Engineer: The target is the P22AR C-terminal domain-containing protein from Xenorhabdus bovienii: MLEGEYIAKEKYSVPKAQQQLSDDELITLCWSWKYLSFCCAYMSDVYPILKAAEHRLAGKFHSMTEDGFRSAREVQSILHRLSADLEPNTFDNSRILRNLRQEFLPLP

The starting design is a 78-residue minibinder: SEQDELLAEVRRLIAELRDLGGDREAEELDRIADFAEEAGQDPDPIAREVAAQLLRYMIPHVRREIPEYRRDLARARS

Backbone model:
């Protein structure tokens, strides 16, 4: 199998701790963080509907929302650190970096 | 219908966001709106209500983003 069954050159030539993400990869992850946050907020808004209907998925939505928000905050913290010196290359990317930095740092 | 009104407002807000230079976010939101529109035709009334809730969530979300894009655009022009 691809990852577990043969000696990959990358495993022997580049230590994991020194692998760098490209600027484009970091930006993509920042947008993914925003989408994760959006999904969690949406599930949080859906939960009362499922709960009122006594739907079998109500408990799952509640627990997934709690776990999702925790994960989103952890990812945000990581991305905030990794993107500290990143300069945006498009107007949209400047907005996502401002979102990431604004939410992590309390409003004045 | 309520779904039609919600969808129309969501599409209007997304178009405004796009006019402000938020093309990537607008594209993603349009795909979510497409999903909500399709789900709103589901025979299951719970699925329809969940789809309507997506549109209800999107409206304040985009309304909060629009002033931020306006502010960013004003900064870029000065």
């Amino acid at each position: 199998m691809l990852e577990g069954e043969y000696i990959a050159k990358e495993k022997y030539s580049v230590p994991k701790a020194q692998q760098q993400l490209s600027d484009d990869e970091l930006i993509t992850l920042c947008w993914s963080w925003k989408y994760l946050s959006f999904c969690c907020a949406y599930m949080s808004d859906v939960y009362p509907i499922l709960k009122a209907a006594e739907h079998r998925l109500a408990g799952k939505f509640h627990s997934m929302t709690e776990d999702g928000f925790r994960s989103a905050r952890e990812v945000q913290s990581i991305l905030h650190r990794l993107s500290a010196d990143l300069e945006p290359n498009t107007f949209d990317n400047s907005r996502i970096l401002r979102n990431l930095r604004q939410e992590f740092l309390p409003l004045p | 219908s309520e779904q039609d009104e919600l969808l129309a407002e969501v599409r209007r807000l997304i178009a405004e966001l796009r006019d402000l230079g938020g093309d990537r976010e607008a594209e993603e939101l349009d795909r979510i709106a497409d999903f909500a529109e399709e789900a709103g035709q589901d025979p299951d009334p719970i699925a329809r209500e969940v789809a309507a809730q997506l549109l209800r969530y999107m409206i304040p979300h985009v309304r909060r983003e629009i002033p931020e894009y306006r502010r960013d655009l004003a900064r870029a022009r000065s």

Where do they meet?

Analyst: The structures and binding effects here are all computed, and none is measured. The binder's second and third helices cover a mostly helical site. The target presents aromatic Trp31, Tyr35, Phe38 and Tyr42, flanked by Lys34 and Asp45, and another patch around Phe91, Asp92, Arg95 and Arg98. Each variant is compared with the parent, the best design so far.

Engineer: Does R24A with E68F enhance binding?

Analyst: No, predicted binding is diminished. In the binder's second helix, Ala24 gives up arginine's contact with target Trp31 and backbone hydrogen bond to Asp92. In the third, Phe68 still touches target Arg95 but cannot form glutamate's salt bridge. Either loss could be responsible.

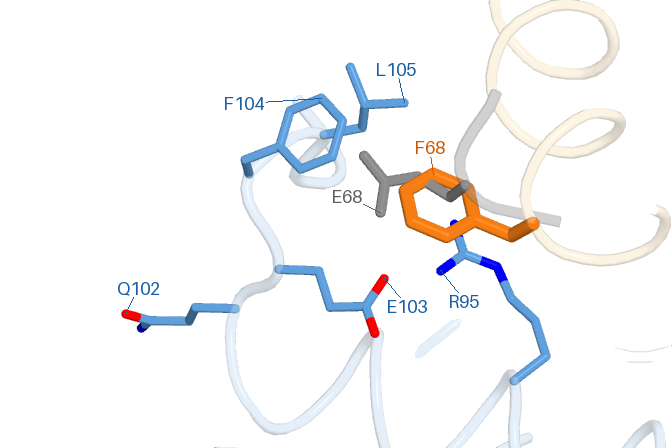
E68F near target Arg95, with the old side chain gray, the new one orange and target residues blue. Dashes in these pictures mark polar contacts in a single prediction; the text follows the consensus of the predictions, so the two can differ.

Engineer: True or false: Y57H makes the binder weaker.

Analyst: False, it is predicted to become stronger. In the third helix, His57 keeps tyrosine's contacts with target Phe38, Ala41 and Tyr42 and adds a hydrogen bond to Asp45. The smaller polar ring seems to suit this boundary between aromatic and acidic surface. Y57H is carried forward.

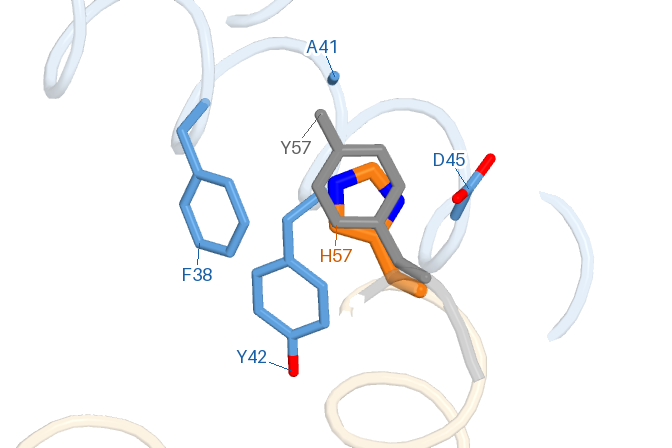
Y57H with target Phe38, Ala41, Tyr42 and Asp45.

Engineer: Does E25M tend to improve or spoil binding?

Analyst: It spoils predicted binding badly. Binder Glu25, in the second helix, rests on target Trp31 and forms a salt bridge with Lys34. Methionine touches Trp31 and Phe38 but loses the bridge, and binder Val50 loses its backbone hydrogen bond to target Tyr42. In this parent, the swap may unsettle the wider interface.

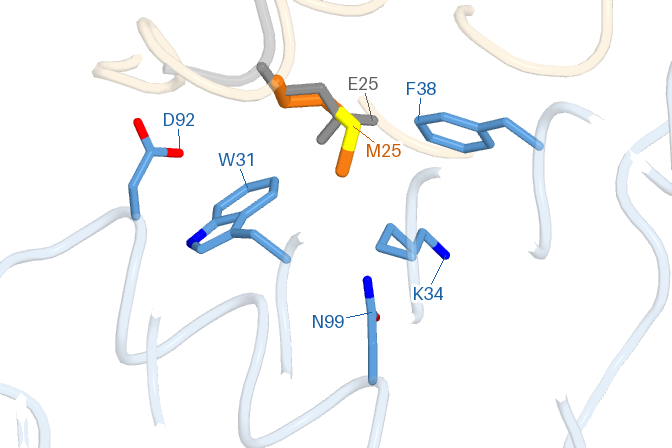
E25M with target Trp31, Lys34 and Phe38.

Engineer: Is the variant with R24A and E65H predicted to be the better binder?

Analyst: No, far worse. In the parent, Arg24 touches target Trp31 and Asp92, while Glu65, in the third helix, pairs with target Lys34. The variant has no reliably modelled placement, so its contacts cannot explain the result.

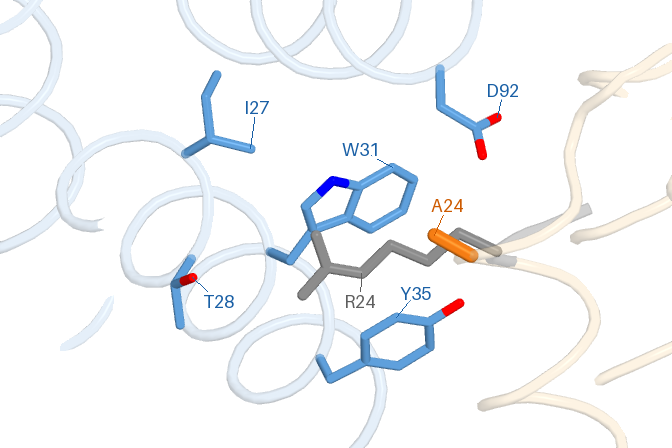
R24A near target Trp31, Tyr35 and Asp92.

Engineer: Does R24H with E28F lose or gain affinity?

Analyst: It gains predicted affinity. Binder His24 keeps arginine's contacts with target Trp31 and Asp92 and adds hydrogen bonds to Tyr35. One turn along, Glu28 touches only target Tyr35, whereas Phe28 also reaches Phe38. Rings plausibly suit this aromatic surface, though the credit cannot be divided. Both mutations join the parent.

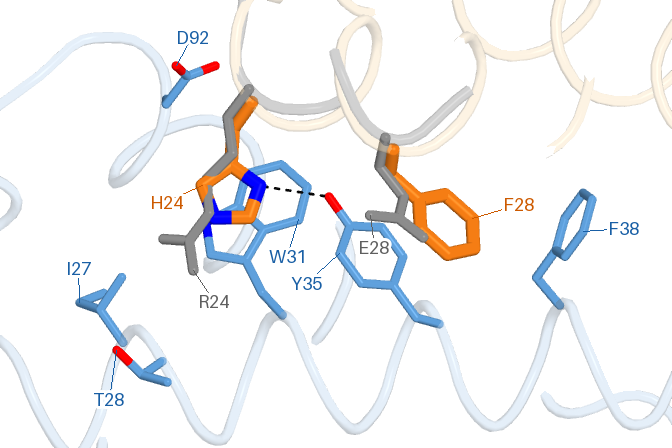
R24H and E28F with target Trp31, Tyr35, Phe38 and Asp92.

Engineer: Would D42S bind better or worse than the parent?

Analyst: Much worse, by prediction. Neither aspartate nor serine at this binder loop position makes a lasting target contact, so direct contacts offer no explanation. Binder Val50 and Gln53 lose hydrogen bonds to the target, so perhaps the loop helps position the third helix.

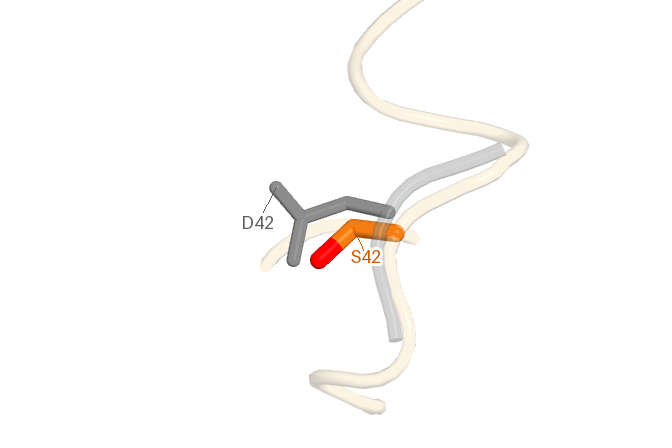
D42S, with no target residue near enough to draw.

Engineer: Is binding enhanced by M58R?

Analyst: No, it is predicted to fall sharply. Met58, in the binder's third helix, lies against target Phe38. Arginine instead touches Tyr42 and forms a salt bridge with Asp45, while binder Leu29 also leaves Phe38. The new bridge apparently cannot make up for the disturbed hydrophobic packing.

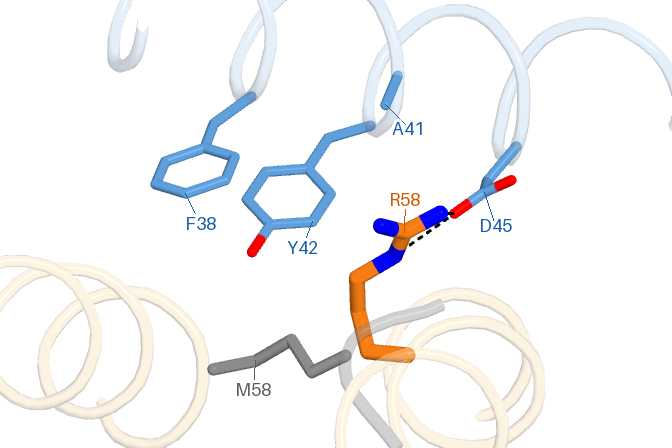
M58R with target Phe38, Tyr42 and Asp45.

Engineer: True or false: E49I with D72S weakens binding.

Analyst: True, it is predicted to be weaker. Both sit in the third helix. Binder Glu49 rests on target Ile49, which the new isoleucine only grazes. Binder Ser72 keeps aspartate's contacts with target Phe91 and Arg95 but loses the salt bridges to Arg95 and Arg98. That lost charge pairing is a plausible cause, though it is not isolated.

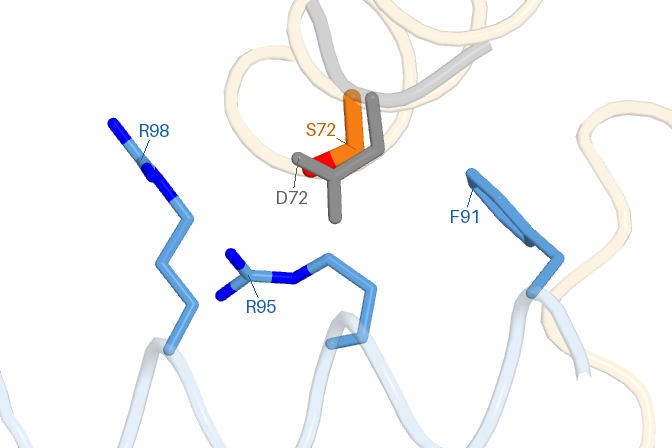
D72S with target Phe91, Arg95 and Arg98.

Engineer: Does H57Y improve or spoil binding?

Analyst: It tends to spoil it in the predictions. Restoring binder Tyr57 adds contact with target Pro108, but gives up histidine's hydrogen bond to Asp45 and contact with Phe38. Histidine thus beats tyrosine in two backgrounds, which supports a role for that bond.

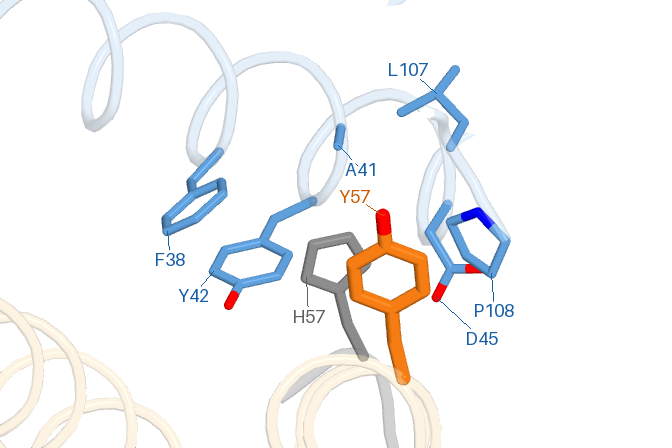
H57Y with target Phe38, Tyr42, Asp45 and Pro108.

Engineer: Is E25P predicted to be the better binder?

Analyst: No, much worse. Binder Pro25 still touches target Trp31, but glutamate's salt bridge to Lys34 is gone, as is binder Val50's hydrogen bond to target Tyr42. Proline also lacks a backbone amide hydrogen and may distort the second helix.

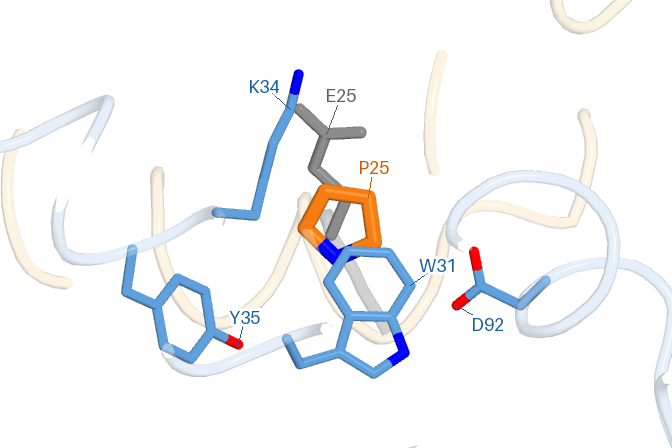
E25P with target Trp31 and Lys34.

Engineer: Does F28Y lose or gain affinity?

Analyst: It loses a great deal of predicted affinity. Binder Phe28 touches target Tyr35 and Phe38, while tyrosine keeps only Tyr35, and binder His57 also leaves Phe38. The added hydroxyl may be hard to accommodate in this hydrophobic cluster.

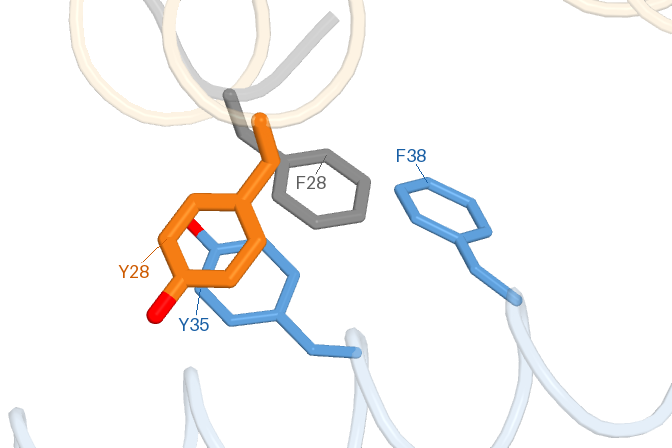
F28Y with target Tyr35 and Phe38.

Engineer: Would E65N with L73N bind better or worse?

Analyst: Far worse, as modelled. Binder Asn65 hardly reaches target Lys34, where glutamate forms a salt bridge. Farther down the third helix, Asn73 loses leucine's contact with target Phe91. A short neutral amide supplies neither the charge nor the hydrophobic surface, and either loss could matter.

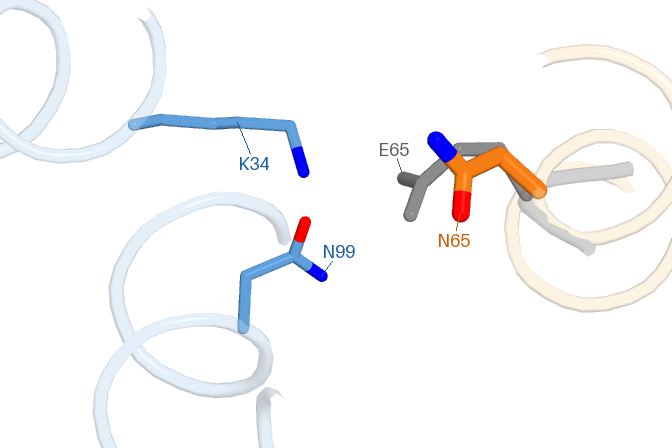
E65N near target Lys34 and Asn99.

Engineer: Does H24G with F28I enhance binding?

Analyst: No, predicted binding is greatly diminished. Binder Gly24 keeps only a backbone hydrogen bond to target Asp92, losing histidine's hold on Trp31 and Tyr35. Binder Ile28 adds target Trp31 and Lys34 to phenylalanine's partners, yet that does not rescue the variant. The missing rings, or glycine's flexibility in a helix, could be responsible.

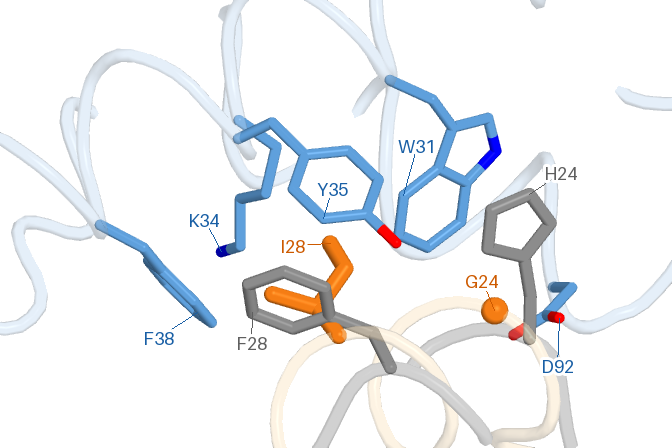
F28I and H24G with target Trp31, Lys34, Tyr35, Phe38 and Asp92.

Engineer: True or false: P60D with H61F makes the binder weaker.

Analyst: False, the prediction is a stronger binder. In the third helix, Phe61 keeps histidine's contact with target Phe38 and also lies against Lys34. Neither Pro60 nor Asp60 holds a contact with the target. Better hydrophobic packing or removing a proline from the helix could each help. Both mutations are carried forward.

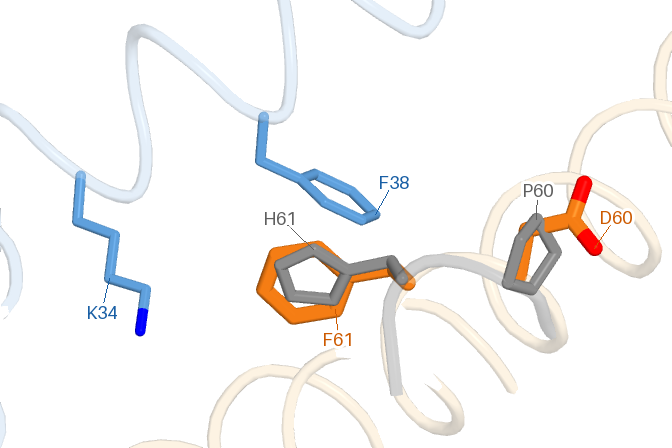
H61F and P60D with target Lys34 and Phe38.

Engineer: Does E25M with P67A improve or spoil binding?

Analyst: It seems to do neither in the predictions. Binder Met25 stays on target Trp31 and trades the salt bridge for packing against Lys34 and Tyr35. Position 67, in the third helix, stays clear of the target with either residue. E25M alone is costly in an earlier parent, so the background or P67A may compensate. The parent stays.

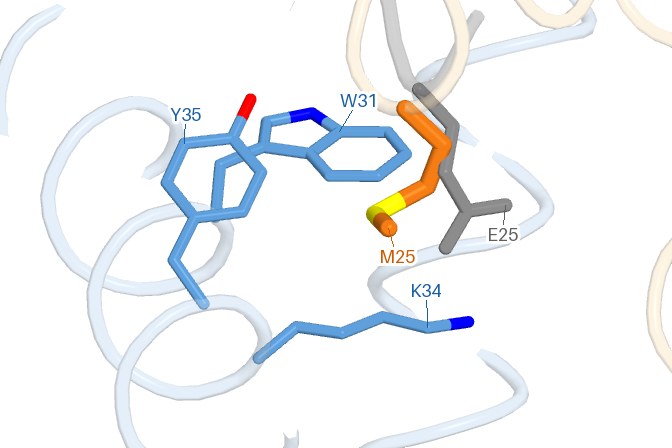
E25M with target Trp31, Lys34 and Tyr35.

Engineer: Is Q53E predicted to be the better binder?

Analyst: No, comparable. In the binder's third helix, Glu53 keeps glutamine's contacts with target Asp45 and Ile49. It places a negative charge near Asp45, apparently at little cost, and the parent stays.

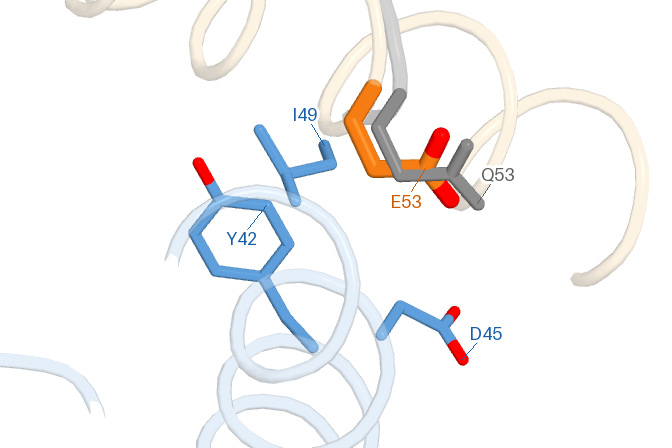
Q53E with target Tyr42, Asp45 and Ile49.

Engineer: Which design is best overall?

Analyst: The one carrying R24H, E28F, Y57H, P60D and H61F. It has a confidently modelled interface and is predicted to bind far better than the start: SEQDELLAEVRRLIAELRDLGGDHEAEFLDRIADFAEEAGQDPDPIAREVAAQLLRHMIDFVRREIPEYRRDLARARS

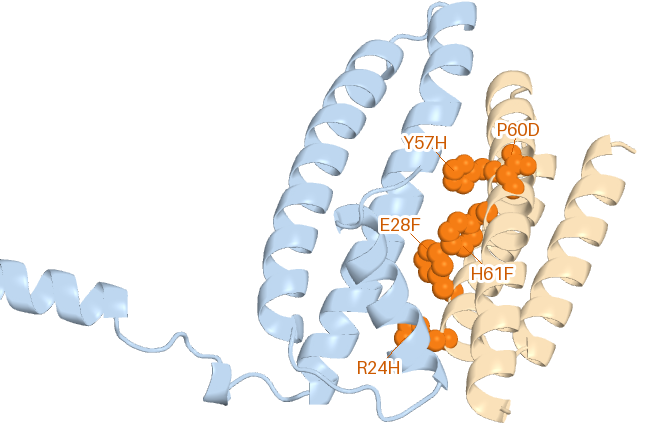
The final complex, with the target pale blue, the binder pale orange and side chains that differ from the start as orange spheres.

Engineer: What does this target want from a binder?

Analyst: The predictions favor hydrophobic cover for target Phe38, supplied by binder Phe28, Leu29 and Phe61. They also favor rings that both pack and hydrogen-bond: binder His24 at target Trp31 and Tyr35, and His57 beside target Tyr42 and Asp45. Around these, they favor acidic side chains, with binder Glu25 and Glu65 facing target Lys34, Glu68 facing Arg95, and Asp72 facing Arg95 and Arg98. Binder Tyr69 and Leu73 cover target Phe91. Several of these preferences rest on paired mutations, and the need for Glu25 depends on context.

In the binder, the predictions argue against tyrosine at 28 or 57, arginine at 58, proline at 25 and serine in place of loop residue Asp42. Every variant that cuts position 24 down to alanine or glycine also fares worse, though always alongside another mutation.